# An antibody Fv against a DUF3024 domain-containing protein

The binder covers a largely loop-based surface of a DUF3024 domain-containing protein from Lewinellaceae, spanning the C-terminal tail and a neighbouring patch of strands and loops.

Target sequence: MDNIKEYLDQYVQSIRPPAEIRPNLDINYSIENHSVYINEVRPRDYGNLADYRSYPNVKFTYVKSRNIWKIYWMRADLKWHAYTPAKEVNTIEDAIKVYDADEYGCFKG

Starting heavy and light variable domains: VH: QVQLQQSGPELVKPGASVKISCKASGYIFTKYNLSWVKQRPGEGPEWIGRINPGKGISSSTGKFKDKATLTADKSSNTAYIHLSSLTSEDSAVYFCARMEYKSPFSYWGQGTTLTVSS VL: DIQMTQSPASLSASVGEAVTITCRLSENDTDYAAWYQQKQGKSPQLLVYRARPLAEGVPSRFSGSGSGTQFSLKINSLQPEDFGTYYCQHRSEFEITFGGGTKLEIK

Predicted starting complex, target first:
Amino acid sequence: MDNIKEYLDQYVQSIRPPAEIRPNLDINYSIENHSVYINEVRPRDYGNLADYRSYPNVKFTYVKSRNIWKIYWMRADLKWHAYTPAKEVNTIEDAIKVYDADEYGCFKG
Amino acid sequence: QVQLQQSGPELVKPGASVKISCKASGYIFTKYNLSWVKQRPGEGPEWIGRINPGKGISSSTGKFKDKATLTADKSSNTAYIHLSSLTSEDSAVYFCARMEYKSPFSYWGQGTTLTVSS
Amino acid sequence: DIQMTQSPASLSASVGEAVTITCRLSENDTDYAAWYQQKQGKSPQLLVYRARPLAEGVPSRFSGSGSGTQFSLKINSLQPEDFGTYYCQHRSEFEITFGGGTKLEIK
Repeated sequence: MDNIKEYLDQYVQSIRPPAEIRPNLDINYSIENHSVYINEVRPRDYGNLADYRSYPNVKFTYVKSRNIWKIYWMRADLKWHAYTPAKEVNTIEDAIKVYDADEYGCFKG
Repeated sequence: QVQLQQSGPELVKPGASVKISCKASGYIFTKYNLSWVKQRPGEGPEWIGRINPGKGISSSTGKFKDKATLTADKSSNTAYIHLSSLTSEDSAVYFCARMEYKSPFSYWGQGTTLTVSS
Repeated sequence: DIQMTQSPASLSASVGEAVTITCRLSENDTDYAAWYQQKQGKSPQLLVYRARPLAEGVPSRFSGSGSGTQFSLKINSLQPEDFGTYYCQHRSEFEITFGGGTKLEIK
């Protein structure tokens, strides 16, 4: 877990929108327990820069006993669902490749 | 300012192929997925598929799997749809559209009219 | 395959009236709906994304609502520029689907 933070920092910085867009849409990540989240950060109401919210696009969950990562995406029922095209991958780098490609438009807009 | 400029109208015969272009400007072409949409006169839009221009990865609906091929050229910031084995059912306006974060389509090309006629 | 039924297919209304357009999905799907306005001969323009937020520049007389199998677009106090055709759009897990449209005409 701790050895992935430098990789995640570099990746997230490389995908942030241009600086002029960031007040209305930005990207970050968070780590909670054994899960990594990549988040869309934007105001709840467009233009209201005092009320920012974080909306997770994807969750990667590390399963220590199997040394794998599970990939989930959030749907409108507000629950995490397995990402059917690639439910499990071996490394965080492979999880990021799946997210970055976003082959079916499930994670990013 | 974001702009998607499509190639001009096409008039073709049945059985032929056509390639429609969509040239992007005003944003980083490789950072956004780009979709193609078909609209016949008097009908609603119909989604064909999408392409990730940075990776060259595309996906489309089963209806269009053997009809349409989506490609992109990063050096010219241009996406293409290649339509093959044309019939009169392919006569429509074809749009390219850029996908936003968690928003379907904020920016659209002006449309390209394809007429398939003997 | 998820079917998307938009109603009504056509609607006549006067300037200043309020109207509501509805889209229903054949199955409960957990993804988002969007709404577009299209003028004849033009490309669609995004009005609402992810069911509720308005796109940049869209007047506050437009509002979106709904979740699950039913989504609505409401236009309060119609203006002359609001006449045209409206489409809802939904994405399933892998595909994007548009409604059949609602033609909004001046009465």

Numbering is sequential along each chain. Initially, the heavy chain lies along the target's tail, D100 to G109, while the light chain meets target W73, R75, T84 and P85 and also reaches the tail. Every structure and binding effect described here comes from computation, not measurement. Each design is built on, and compared with, the best so far, called the incumbent.

## The light-chain loops and heavy CDR-H2

Light D31I replaces an aspartate that only grazes target R75 and A76. The substitution is predicted to be tolerated, with no real change, and the starting design remains the incumbent. Isoleucine rests against target W73 and R75, but light D29 loses its salt bridge to R75, so gains and losses may cancel.

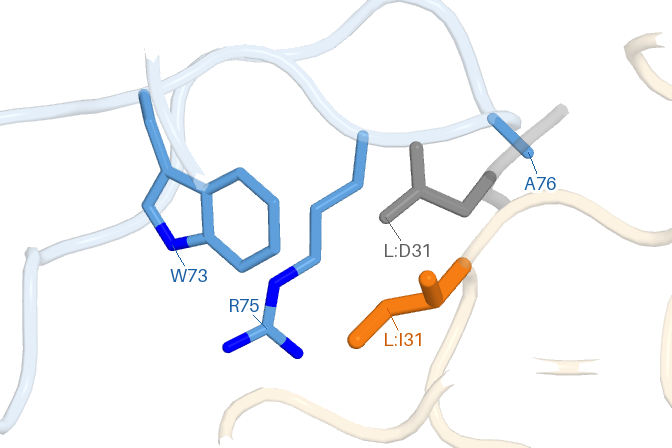
Light D31I beside target W73, R75 and A76, with the old side chain gray, the new one orange and target residues blue. Dashes in these pictures mark polar contacts in a single prediction; only those that persist from model to model count as bonds in the text.

Heavy I57F and light F94Y alter residues that lie against target A101 and E103, and P85 and Y104, respectively. The pair is predicted to be severely damaging and is dropped. No reliable binding arrangement emerges, so there are no new contacts to interpret. Both side chains grow and could crowd the tail, but neither can be singled out.

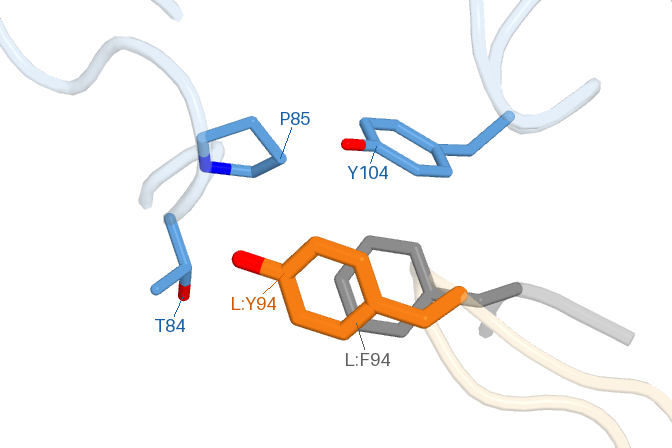
Light F94Y with target T84, P85 and Y104.

## Heavy CDR-H1 and CDR-H3

Heavy K31Y and Y101K replace a lysine that brushes target I15 and a tyrosine with no stable target contact. Together they are predicted to be strongly advantageous, and this design becomes the incumbent. Heavy Y31 packs against target I27, E40 and K108 and hydrogen-bonds to E40 and N57. Heavy K101 bonds to target N57 and the P56 backbone, while heavy N33 gains bonds to the tail backbone. The gain probably comes from extending the interface onto the target's strands, though the credit cannot be divided.

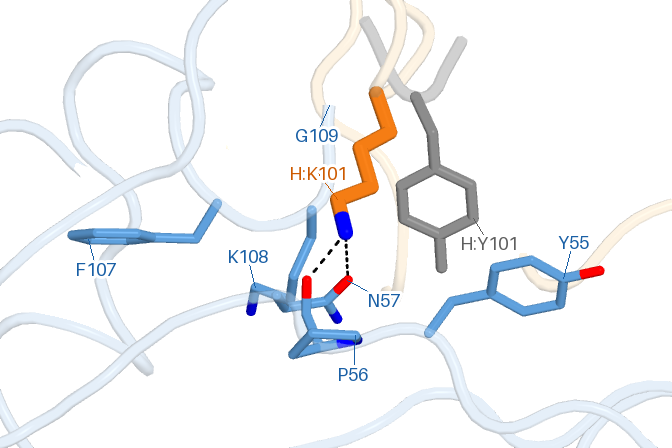
Heavy Y101K near target P56, N57 and K108, with the old binder superimposed on the new pose.

Heavy Y31Q removes that tyrosine from target I27, E40, N57 and K108, while light T30S trims a side chain lying against target R75 and H81. The result is predicted to be highly damaging and is not kept. Both new residues make only glancing contacts, and light D31 loses its salt bridge to target R75. Glutamine is polar but lacks a ring's broad packing face, which may matter, as may the methyl lost from threonine.

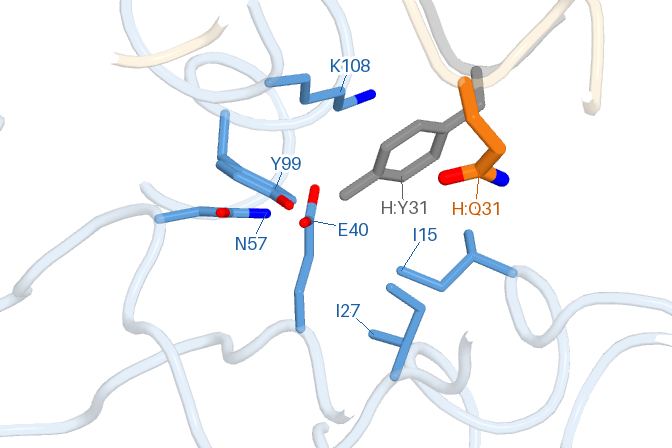
Heavy Y31Q with target I27, E40, N57 and K108.

## The C-terminal tail and its flanks

Heavy R50I changes an arginine that packs against target Y104 and bonds to its backbone. It comes with light E93V, at a glutamate that hydrogen-bonds to target W73 and T84. This design is predicted to be tolerated, leaving the incumbent in place. Heavy I50 still touches target Y104, and light V93 meets W73 and P85, suggesting that nonpolar contact can stand in for these bonds. Heavy Y31 also trades its bonds to target E40 and N57 for contacts with I15, P17 and L25.

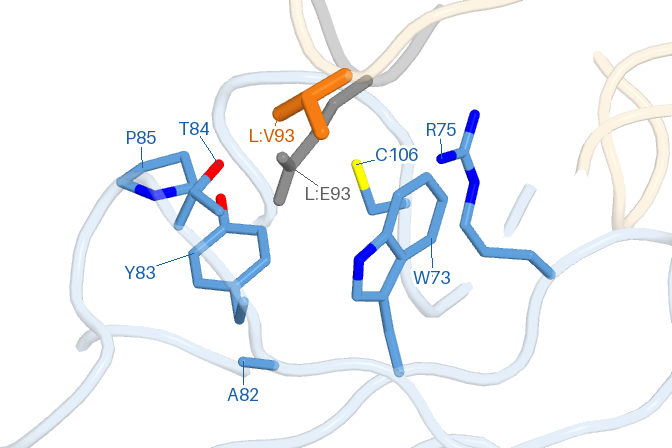
Light E93V among target W73, T84 and P85.

Heavy N33K and S59Q replace residues that hydrogen-bond to the target's tail, the first at D102 and G109, the second at the E103 backbone. The combination is predicted to be very damaging and is discarded. Heavy K33 forms a salt bridge with target D102, but heavy Q59 loses the E103 bond and heavy Y31 leaves target I27 and E40. The longer side chains may displace the binder, outweighing the new charge pair.

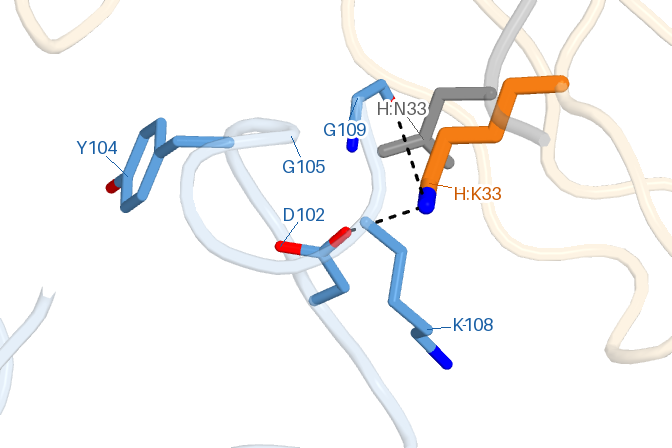
Heavy N33K with target D102, G105 and G109.

Heavy Y31S takes the ring away from target I27, E40 and K108, and light R91E replaces an arginine bonded to the backbone of target Y104 and G105. These substitutions are predicted to be severely damaging, so the incumbent stands. Heavy S31 hardly reaches target G109, and light E91 has no lasting contact. Serine is probably too small, and glutamate cannot donate hydrogen bonds to backbone carbonyls as arginine can. Either loss could be responsible.

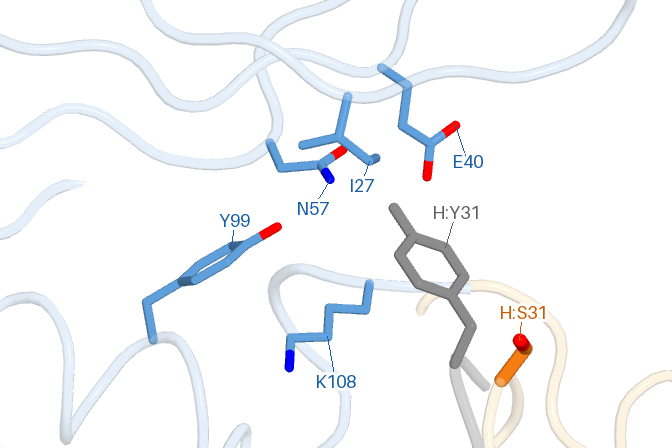
Heavy Y31S with target I27, E40, N57 and K108.

Heavy S58T adds a methyl group to a residue with no persistent target contact. It is predicted to be advantageous and is carried forward in the new incumbent. Threonine only skims target E103, and heavy N33 loses a bond to D102, so the contacts do not explain the gain. The branched side chain might steady CDR-H2.

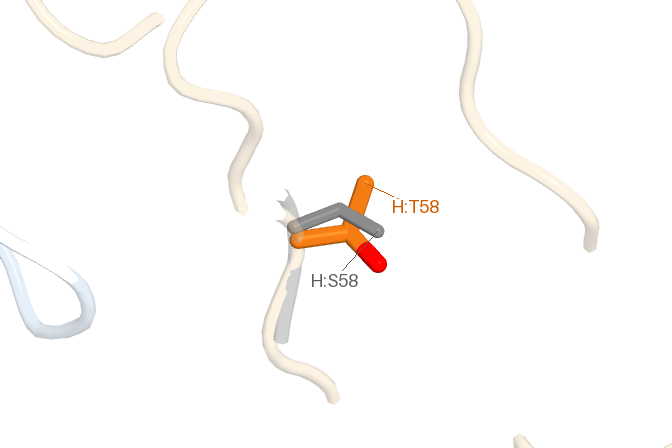
Heavy S58T, with no target residue close enough to be drawn.

Heavy Y31A and light R91N shorten the tyrosine at target I27, E40, N57 and K108 and the arginine at the Y104 and G105 backbone. The design is predicted to be highly damaging and is set aside. Heavy A31 is left grazing target K108 and G109, and light N91 only brushes R75. Both positions plausibly need reach, but again their effects are not separated.

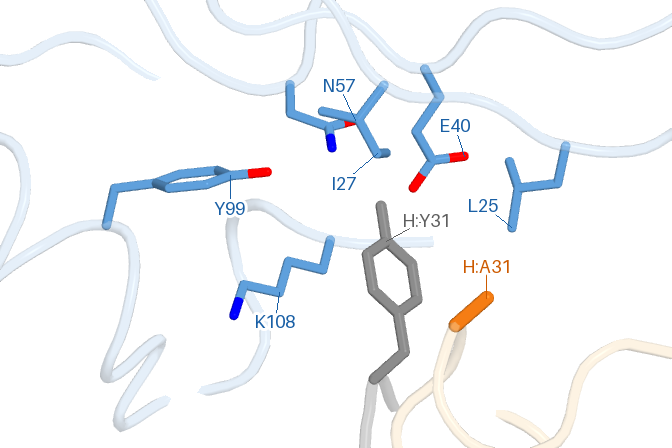
Heavy Y31A with target L25, I27, E40 and K108.

Heavy N33H replaces the asparagine bonded to the backbone of target D102 and G109. The substitution is predicted to be tolerated, with no clear gain, and is not adopted. Histidine keeps the D102 backbone bond and packs against D102 and G105, which may compensate for the lost G109 bonds.

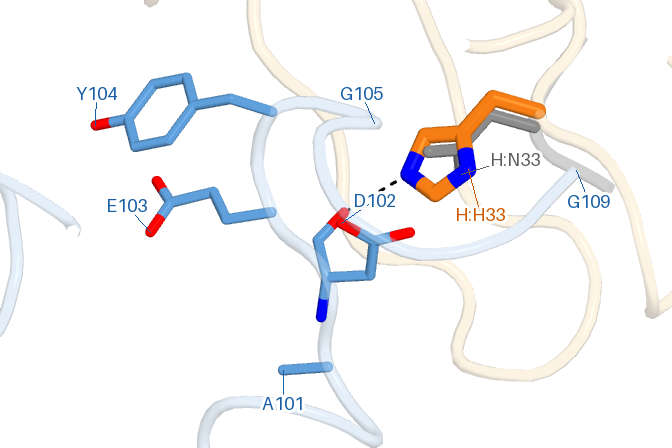
Heavy N33H beside target D102, G105 and G109.

Heavy R50F puts a ring where arginine lies against target Y104 and bonds to its backbone. Even alone, it is predicted to be strongly damaging, and the incumbent is retained. Phenylalanine contacts target E103, Y104 and G105 without the hydrogen bond, and heavy Y31 loses I27, E40 and N57. Isoleucine also lacks that bond yet is tolerated alongside light E93V, so the wide, rigid ring is the likelier problem.

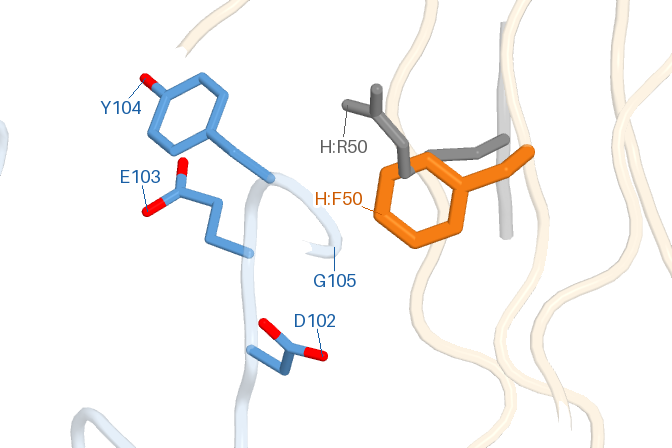
Heavy R50F with target E103, Y104 and G105.

Heavy N33F removes the asparagine bonded to target D102 and G109, while heavy K101Q neutralizes a lysine that now sits near the like-charged target R42. The pair is predicted to be damaging and is not kept. Heavy F33 packs against target D102 and G105, and heavy Q101 makes a backbone bond with G109. Unlike histidine, phenylalanine cannot bond to the D102 backbone, which may contribute, as may the loss of lysine's charge near an acidic target residue, E40.

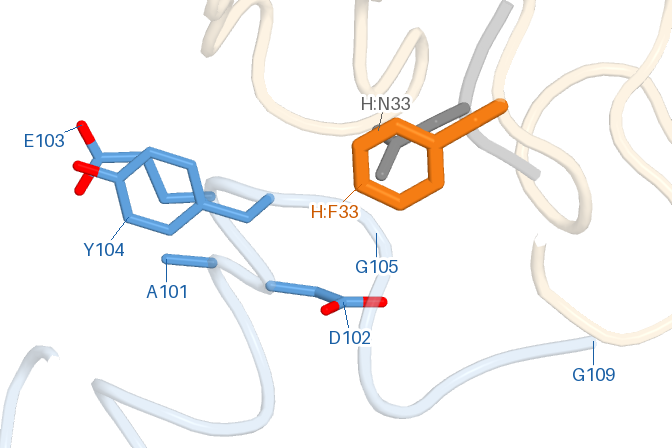
Heavy N33F with target D102, G105 and G109.

## Heavy CDR-H1 and the proline loop

Heavy I28Y enlarges a residue touching target P17, and heavy N33H again replaces the asparagine at target D102 and G109. This design is predicted to be advantageous and takes over as the incumbent, with both substitutions. Heavy Y28 spreads across target P17, P18, I21 and L25, while heavy H33 bonds and packs as before. Since N33H alone makes little difference, the gain probably comes from the tyrosine covering this nonpolar patch, although the two may cooperate.

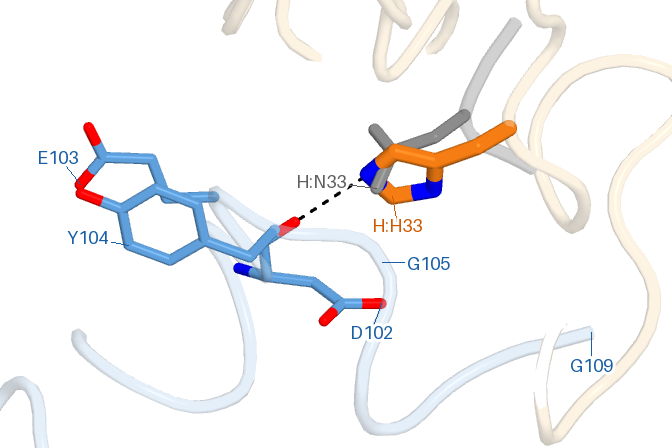
Heavy N33H with target D102, Y104, G105 and G109.

## The outer edges of the interface

Light D29E lengthens an acidic side chain paired with target R75. It is predicted to be tolerated, and the incumbent is unchanged. The salt bridge persists, presumably because the flexible arginine accommodates either length.

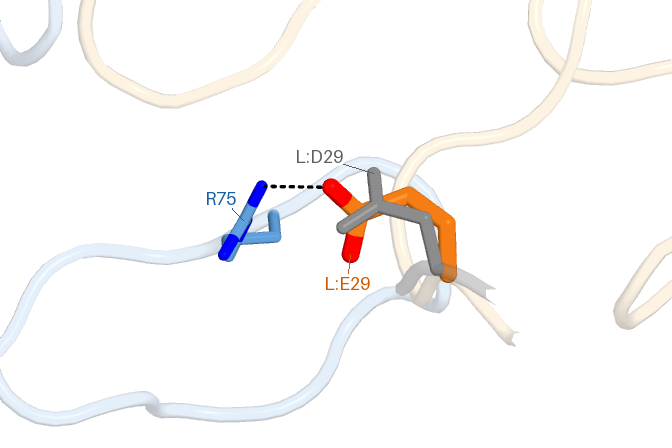
Light D29E next to target R75.

Heavy Y28F removes the hydroxyl from the ring lying over target P17, P18, I21 and L25. The change is predicted to be tolerated, without displacing the incumbent. Phenylalanine keeps only the proline contacts, suggesting that ring-on-proline packing is the useful feature.

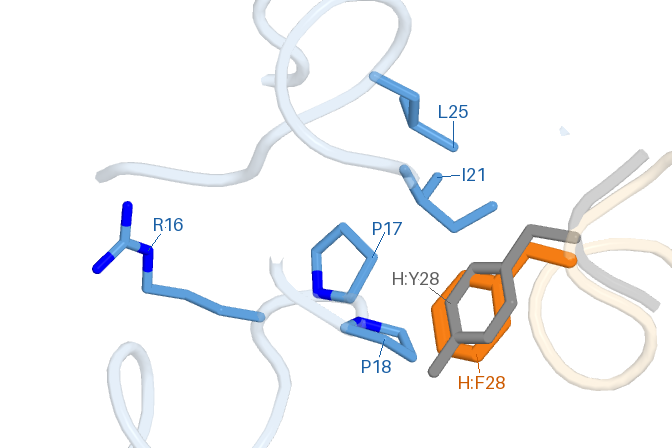
Heavy Y28F with target P17, P18, I21 and L25.

Light E93D shortens the glutamate at target W73 and T84, and light F94M replaces the ring against target P85 and Y104. Both together are predicted to be tolerated, with no net benefit, and neither is kept. Light D93 still touches W73 and bonds to T84, while light M94 meets the same partners as phenylalanine. Preserving these contacts appears sufficient.

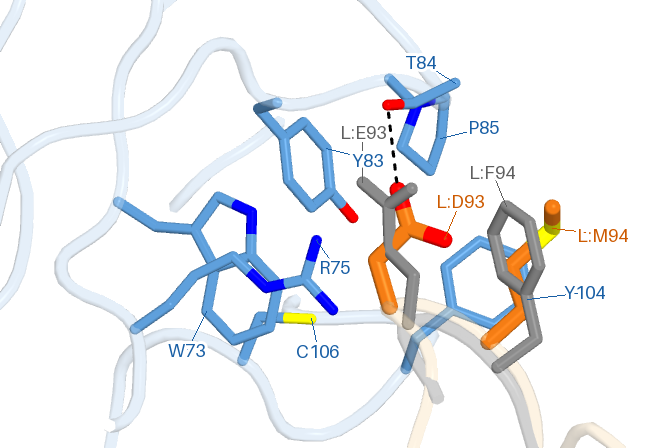
Light E93D and F94M with target W73, T84, P85 and Y104.

Light Y32D and F94P remove aromatic rings from target A76 and from P85 and Y104, respectively. The design is predicted to be tolerated, and the incumbent stays. Light D32 still touches A76 and light P94 retains Y104, so neither ring seems essential. The salt bridges from light D31 to target R75 and heavy K101 to target E40 also disappear without evident cost.

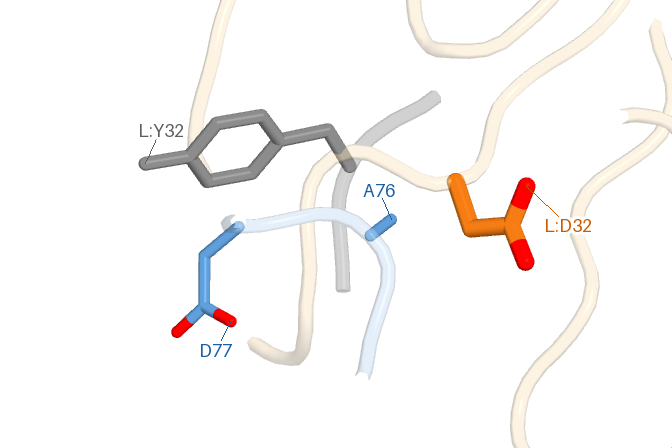
Light Y32D beside target A76 and D77.

## What the target favors

The best design carries heavy I28Y, K31Y, N33H, S58T and Y101K, with the light chain unchanged. It is predicted to be a large improvement on the start, and its interface is modelled with confidence.

Its sequences are: VH: QVQLQQSGPELVKPGASVKISCKASGYYFTYYHLSWVKQRPGEGPEWIGRINPGKGITSSTGKFKDKATLTADKSSNTAYIHLSSLTSEDSAVYFCARMEKKSPFSYWGQGTTLTVSS VL: DIQMTQSPASLSASVGEAVTITCRLSENDTDYAAWYQQKQGKSPQLLVYRARPLAEGVPSRFSGSGSGTQFSLKINSLQPEDFGTYYCQHRSEFEITFGGGTKLEIK

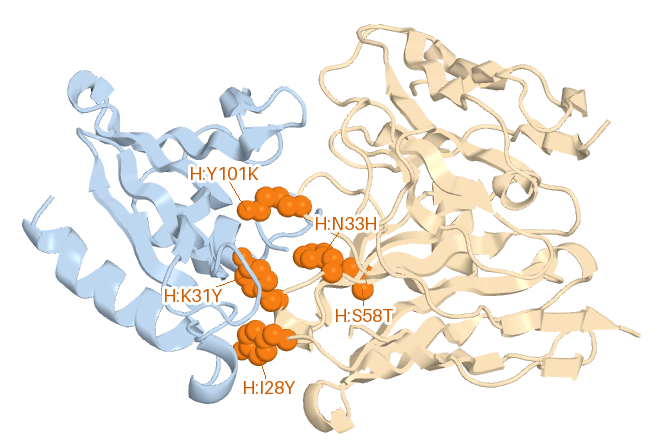
The whole final complex, with the target pale blue, the binder pale orange and side chains that differ from the start as orange spheres.

The predictions favor a binder that holds the target's tail and extends aromatic rings onto the surface beside it. Heavy 28 suits tyrosine or phenylalanine over target P17 and P18. Heavy 31 favors tyrosine near target I27 and K108, accompanied by lysine at heavy 101 near E40 and N57. Every design replacing that tyrosine fares much worse, though each carries a second substitution.

Along the tail, the predictions favor a compact hydrogen-bond donor, asparagine or histidine, at heavy 33 and threonine at heavy 58. They also support keeping heavy S59 and light R91, which bond to the target backbone, and arginine at heavy 50, where isoleucine is also tolerated. Light 29, 31, 32, 93 and 94 accept varied side chains without gain.

The clearest thing to avoid is phenylalanine at heavy 50. Other enlargements beside the tail, such as heavy I57F with light F94Y or heavy N33K with S59Q, are also disfavored, even when they add a salt bridge.